# Tuning a minibinder against muconolactone Delta-isomerase

The target is muconolactone Delta-isomerase from the Terrabacteria group.

Target sequence: MEFLVRTENLLPPDTPDETREQLRTGERERARQLREAGILKRLWRVPGRNATVGLYEADDPAALHDALASLPMWKWMDVSVETLATHPQEK

Starting binder sequence: SKAAAARELRRILLAQRSVDVAYDKRPGSKRGRALFVILMSIQPDIAEEETDDSLPPVVVTFHPLRPGQKLSPLQQRIRRLVDEIV

Predicted structure:
């Protein structure tokens, strides 16, 4: 199943620089792992915002949740999810 | 019943089109996981069945729950319906 996922990162602005860098490093590594697993298919940043758009492929909503929840930033993210259906022209 | 709760959640999603839920998103949160899994199990069925592309898409947004945050009546209803299904 394919999901369009929009995130906005609400990490508090007063987060210490060291903590922020540790979280960013972990986020990059986990995203790389999800990409290698074929779960994270495409990822776009939204210029001018602390936000992303991602195309995810997962077997079911539980697998999608577990992938997203494994990201270090998950607990500070606003996450919008929309399921994509196969277009009739794709057969 | 679980079926009645699922039908009510579907009705809410169709009526609202954009639904915001707040829950504890920490790793291992069972309630947060259940909210996500159940709502995102209903949404794909709507997307495959709905043929009127002029309607807004059904979208669920998952917000971090903040200390002391009060849930709206709709958010409480959604949480209660999810609990009834699990």
């Amino acid at each position: 199943m394919e999901f369009l996922v929009r995130t906005e990162n609400l990490l508090p602005p007063d987060t210490p620089d060291e903590t922020r860098e540790q979280l960013r490093t972990g986020e990059r590594e986990r995203a790389r792992q999800l990409r290698e697993a074929g779960i994270l298919k495409r990822l776009w940043r939204v210029p001018g915002r602390n936000a992303t758009v991602g195309l995810y492929e997962a077997d079911d909503p539980a697998a999608l949740h577990d992938a997203l929840a494994s990201l270090p930033m998950w607990k500070w993210m606003d996450v919008s999810v929309e399921t994509l259906a196969t277009h009739p022209q794709e057969k | 019943s679980k079926a009645a709760a699922a039908r009510e959640l579907r009705r809410i999603l169709l009526a609202q089109r954009s639904v915001d839920v707040a829950y504890d998103k920490r790793p291992g949160s069972k309630r947060g996981r259940a909210l996500f899994v159940i709502l995102m199990s209903i949404q794909p069925d709507i997307a495959e069945e709905e043929t009127d592309d002029s309607l807004p898409p059904v979208v669920v947004t998952f917000h971090p729950l903040r200390p002391g945050q009060k849930l709206s009546p709709l958010q409480q209803r959604i949480r209660r319906l999810v609990d009834e299904i699990v």

All structures and outcomes described here are computed predictions, plausible but untested by experiment.

## The paired strand, helix 2 and the loop after strand 1

Trial 1 makes V60I in the binder's strand 2, and predicted binding is unchanged. Either residue pairs with target V81 through backbone hydrogen bonding, which probably gains nothing from a longer side chain. The starting design remains the incumbent, the best design so far and the one on which the next trial builds.

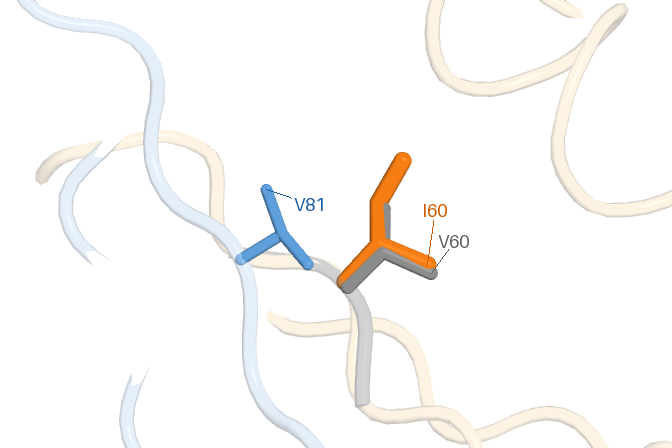
V60I beside target V81, with the old side chain in gray, the new one in orange and the target in blue. Here and below, any dashes link polar atoms that lie close in one sampled model; some don't hold up in repeat predictions, and the text doesn't count them.

Trial 2, R33K in helix 2, also leaves predicted binding unchanged. Like arginine, lysine rests against target H65 and forms a salt bridge with target D66. One long, positive side chain seems able to stand in for the other, but a tie does not displace the incumbent.

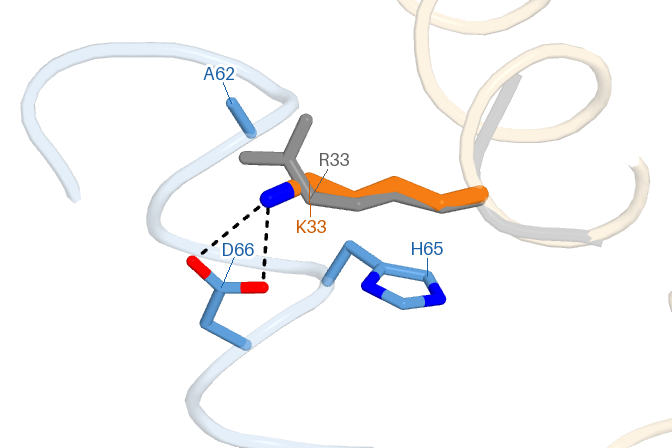
R33K with target A62, H65 and D66.

Trial 3 combines K25E+R33K, and predicted binding is reduced. The binder's loop residue K25 lies against target W74 and K75 and hydrogen-bonds to the backbone of W74 and M77, whereas glutamate only grazes K75. Nearby, binder H63 loses its hydrogen bond to target D78 and binder P64 leaves target M77, although binder R66 gains a salt bridge to D78. Since R33K alone is neutral, K25E is the likely cause: a carboxylate cannot donate hydrogen bonds to backbone carbonyls.

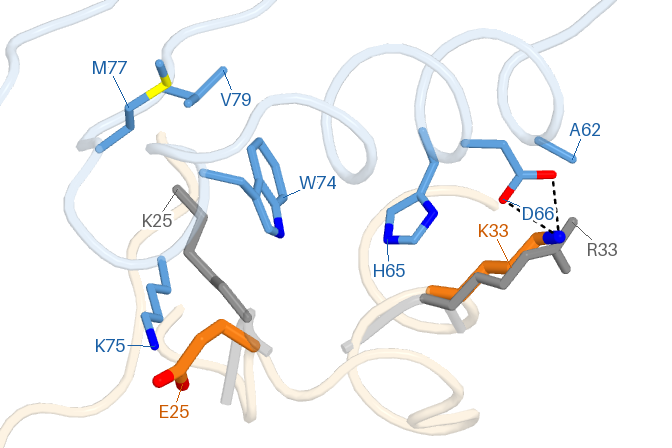
K25E+R33K among target residues including H65, D66, W74, K75 and M77.

With K25N in trial 4, predicted binding is unchanged. Asparagine gives up the packing against target W74, but still touches target K75 and hydrogen-bonds to the backbone of both. This suggests that donating hydrogen bonds matters more here than carrying a positive charge.

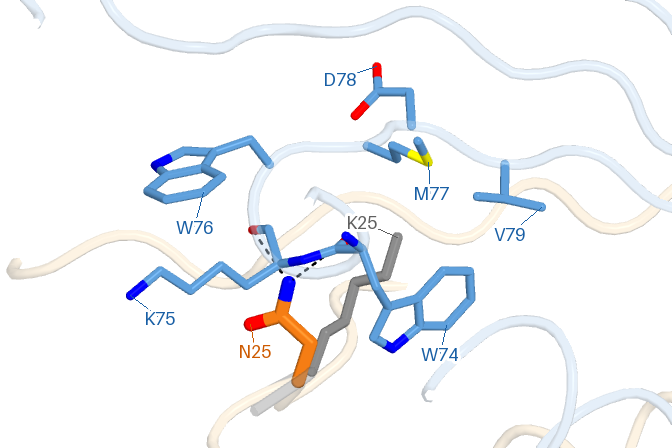
K25N beside the target stretch from W74 to V79.

Trial 5 introduces F36L in helix 2 and reduces predicted binding. The phenylalanine ring spans target L64, H65, L68 and V81, while leucine reaches only H65. Hydrogen bonds from binder K25 to target M77 and from binder Q43 to target T83 also disappear, though binder Y23 gains one to the backbone of target W74. Leucine is probably too small to cover this largely nonpolar patch.

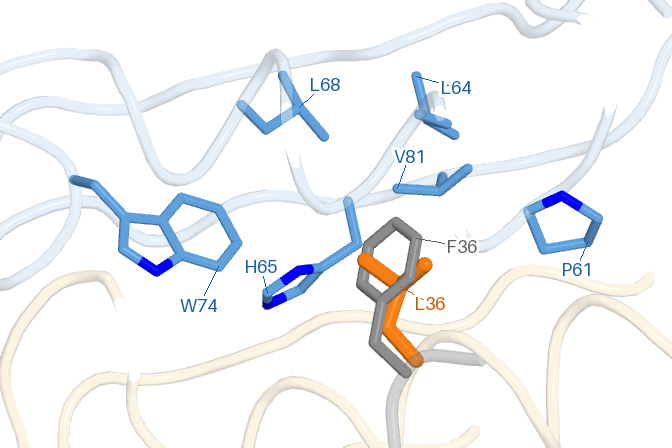
F36L with surrounding target residues, including L64, H65, L68 and V81.

## Along helix 2 and strand 2

In trial 6, P44A greatly improves predicted binding. Proline touches target M1 and T83, and alanine touches only T83, so the contacts do not explain the gain. A plausible reason lies within helix 2: proline lacks the amide hydrogen used in helical hydrogen bonding, whereas alanine favors a helix. The P44A design becomes the incumbent.

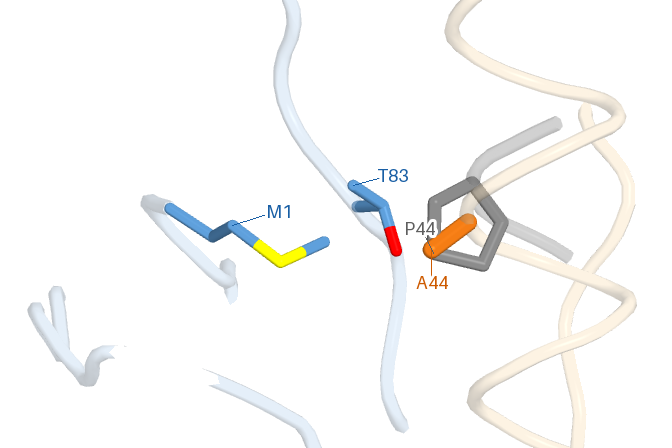
P44A near target M1 and T83.

Trial 7 tests R33S on this new incumbent, and predicted binding is reduced. Serine makes only glancing contact with target H65 and cannot replace arginine's salt bridge to target D66. Lost reach and lost charge may both contribute, at least with the rest of the binder left as it is.

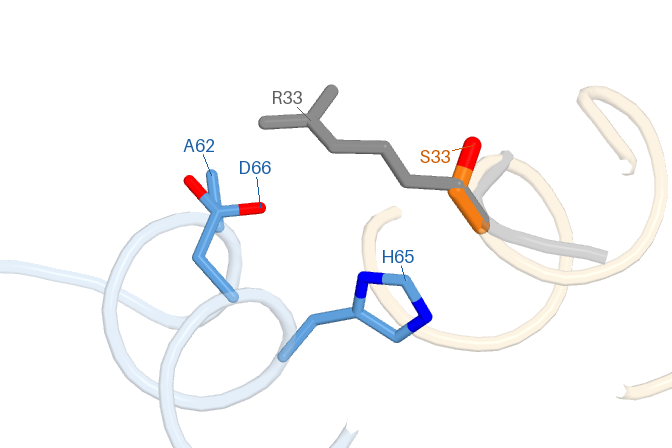
R33S facing target A62, H65 and D66.

Trial 8 pairs R33A+H63S, leaving predicted binding unchanged. Alanine also loses the salt bridge to target D66 and most contact with target H65, and binder Y23 comes away from target W74. On strand 2, serine keeps histidine's hydrogen bond to target D78 without its packing. H63S or alanine's helical preference might offset a cost, but neither mutation is tested alone. The salt bridge is evidently dispensable in some settings.

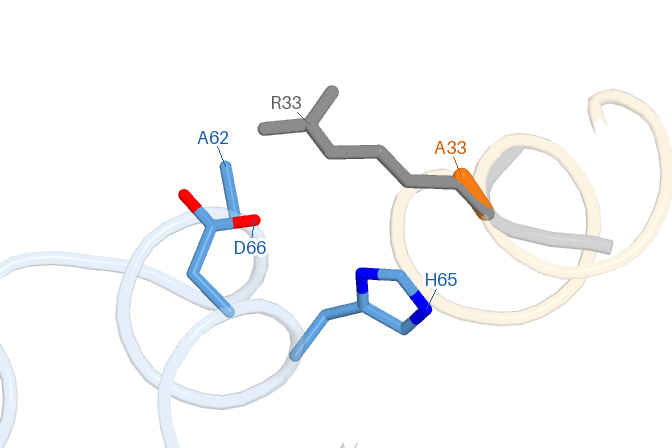
The R33A mutation of the pair, with target A62, H65 and D66.

R33L, in trial 9, reduces predicted binding. Leucine preserves the packing against target H65 but offers no charge to target D66, and binder Y23 again loses touch with target W74. Nonpolar contact with H65 appears to be an incomplete substitute for what arginine or lysine provides.

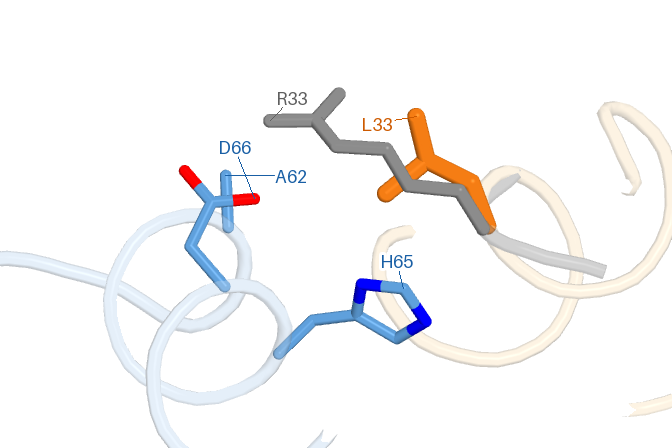
R33L alongside target A62, H65 and D66.

Trial 10 makes V37I+V60F, and predicted binding is reduced. Both positions keep their roles, with binder residue 37 against target A62 and residue 60 paired with the backbone of target V81. The losses lie elsewhere: binder A44 leaves target T83, and binder T61 loses its hydrogen bond and packing with target S80. Added bulk may disturb the fit, though neither mutation can be singled out.

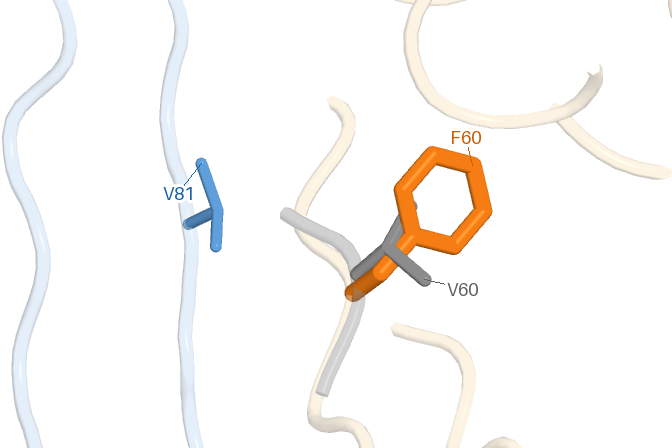
The V60F mutation of the pair, next to target V81.

## Strand 1, its loop and the contact face of helix 2

With K25M in trial 11, predicted binding is reduced. Methionine lies against target W74 and K75 as lysine does, but the hydrogen bond to the backbone of target M77 is gone. Together with the asparagine and glutamate variants, this points to a need for a side-chain hydrogen-bond donor.

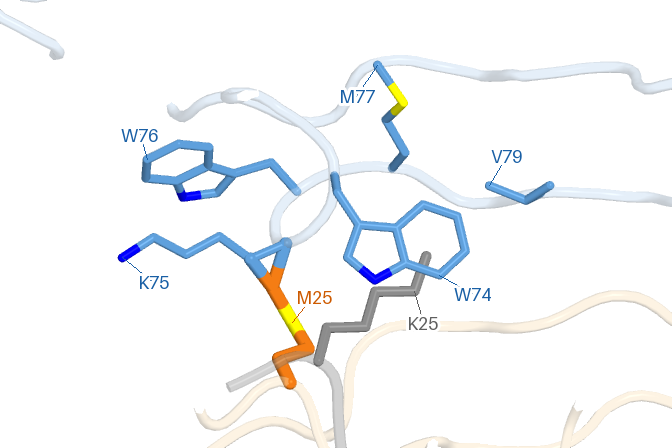
K25M with target W74, K75, W76, M77 and V79.

Trial 12, R33L+M40S, greatly reduces predicted binding. Binder M40 extends from helix 2 to target F3, P61 and V81, whereas serine reaches only P61. Leucine again forfeits the salt bridge to target D66, and binder T61 loses its hydrogen bond to target S80. R33L alone does less harm, so the further drop probably comes from leaving methionine's hydrophobic site underfilled.

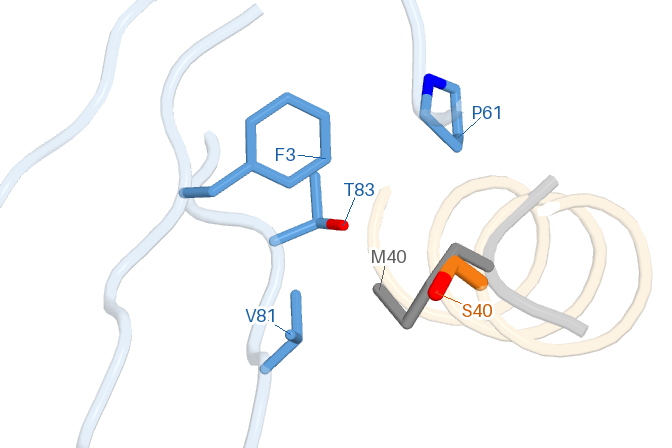
The M40S mutation of the pair, with target F3, P61, V81 and T83.

Trial 13 places A22S in strand 1, and predicted binding is unchanged. Neither residue makes lasting contact with the target, so the added hydroxyl presumably has little to act on. The incumbent still carries only P44A.

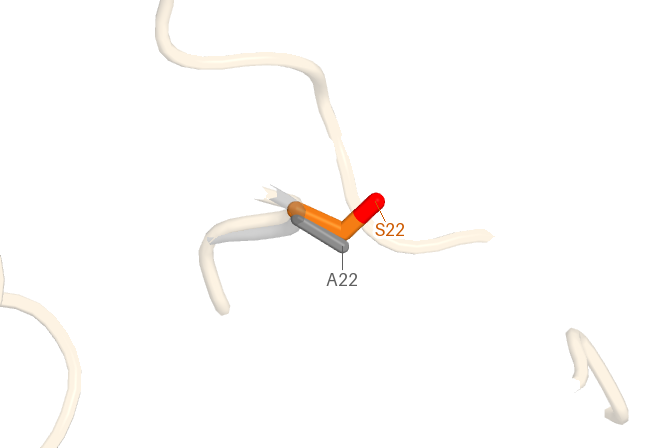
A22S, with no target residue near enough to be drawn.

In trial 14, M40Y greatly reduces predicted binding. Tyrosine keeps contact with target P61 and V81 and adds a hydrogen bond to the backbone of target V79, but loses target F3. Binder Q43 also loses its packing against target E82 and its hydrogen bonding to target T83. The rigid, polar-tipped ring seems to fit poorly where flexible methionine sits, despite its new hydrogen bond.

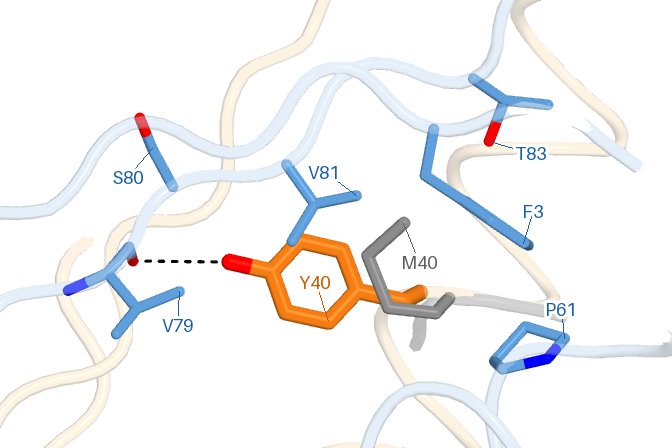
M40Y amid target residues including F3, P61, V79 and V81.

Trial 15 brings Y23L to strand 1, and predicted binding is improved. In the incumbent, tyrosine touches target W74 and hydrogen-bonds to target H65, while leucine keeps only the W74 contact. A compact nonpolar side chain may sit more comfortably against the tryptophan, though the contacts alone do not account for the gain. Y23L joins P44A in the incumbent.

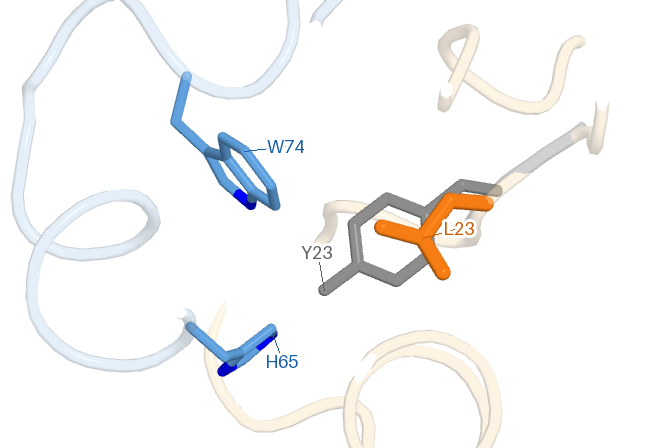
Y23L beside target H65 and W74.

Trial 16 combines Q43A+S72P and improves predicted binding. Glutamine in helix 2 packs against target E82 and hydrogen-bonds to target V81 and T83. Alanine merely brushes T83, and binder A44 loses its own contact there. Binder position 72, in a loop, has no persistent target contact before or after. The contacts offer no explanation: alanine might steady the helix or proline stiffen the loop, but their effects cannot be separated. Both mutations are carried forward.

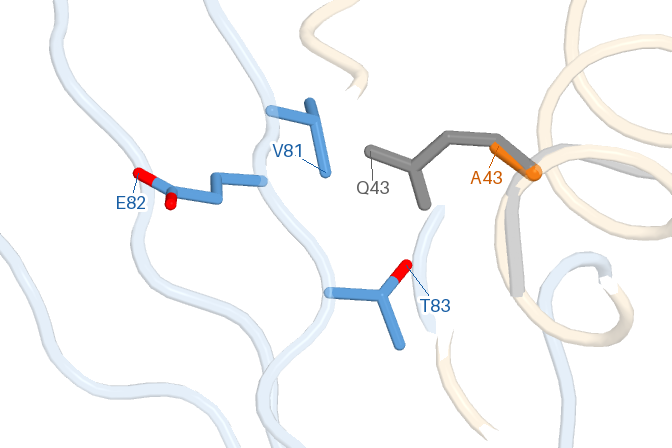
The Q43A mutation of the pair, with target V81, E82 and T83.

With K25R+M40F in trial 17, predicted binding is greatly reduced. Arginine retains lysine's contacts and adds a hydrogen bond to the backbone of target W74. Phenylalanine retains methionine's and adds target T83. However, binder P57 and V59 leave target E82, and binder V60 loses its backbone pairing with target V81. A ring at position 40 may push the strands apart, which would fit the poor result of M40Y, but K25R is not tested separately.

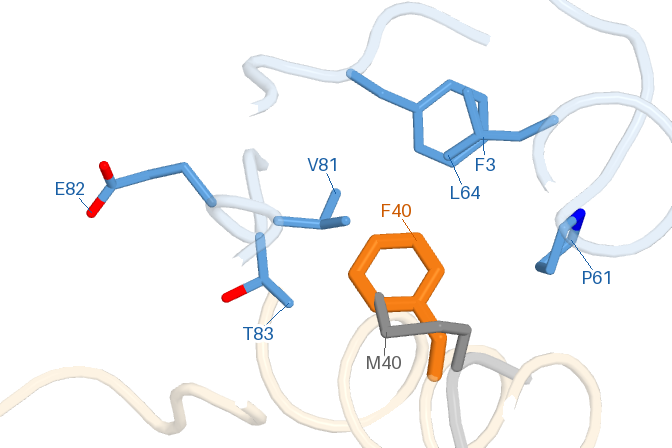
The M40F mutation of the pair, among target residues including F3, P61, V81, E82 and T83.

## The whole interface

The best design carries Y23L+Q43A+P44A+S72P. Its predicted binding is greatly improved over the start, and its interface is modelled with confidence.

Best binder sequence: SKAAAARELRRILLAQRSVDVALDKRPGSKRGRALFVILMSIAADIAEEETDDSLPPVVVTFHPLRPGQKLPPLQQRIRRLVDEIV

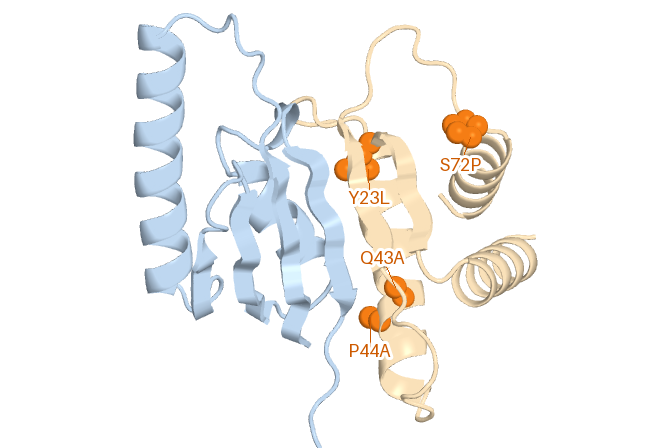
The whole complex, with the target in pale blue, the binder in pale orange and the side chains of Y23L+Q43A+P44A+S72P as orange spheres.

The predictions favor a binder that pairs a strand with the target and covers the neighboring hydrophobic surface with a helix. Binder V60 and F62 supply backbone hydrogen bonds to target V81 and V79, supported by binder T61 at target S80, binder H63 at target D78 and binder P64 against target K75 to D78. On the helix, position 36 does better with phenylalanine than leucine, and position 40 with flexible, nonpolar methionine. Variants with serine or an aromatic ring at 40 fare much worse, and bulk that loosens the strand contacts is best avoided.

Around this core, the predictions favor a hydrogen-bond donor such as lysine or asparagine at binder position 25, over glutamate or methionine. Arginine or lysine is the safest choice at 33, opposite target D66, although alanine is tolerated alongside H63S. Leucine is preferred to tyrosine at 23, against target W74.

Within helix 2, they favor alanine over proline at 44, and they favor alanine at 43 together with proline at loop position 72. These changes shed contacts at the mutated helix positions yet improve predicted binding, which suggests that a residue's fit to the binder's own fold can matter as much as what it touches on the target.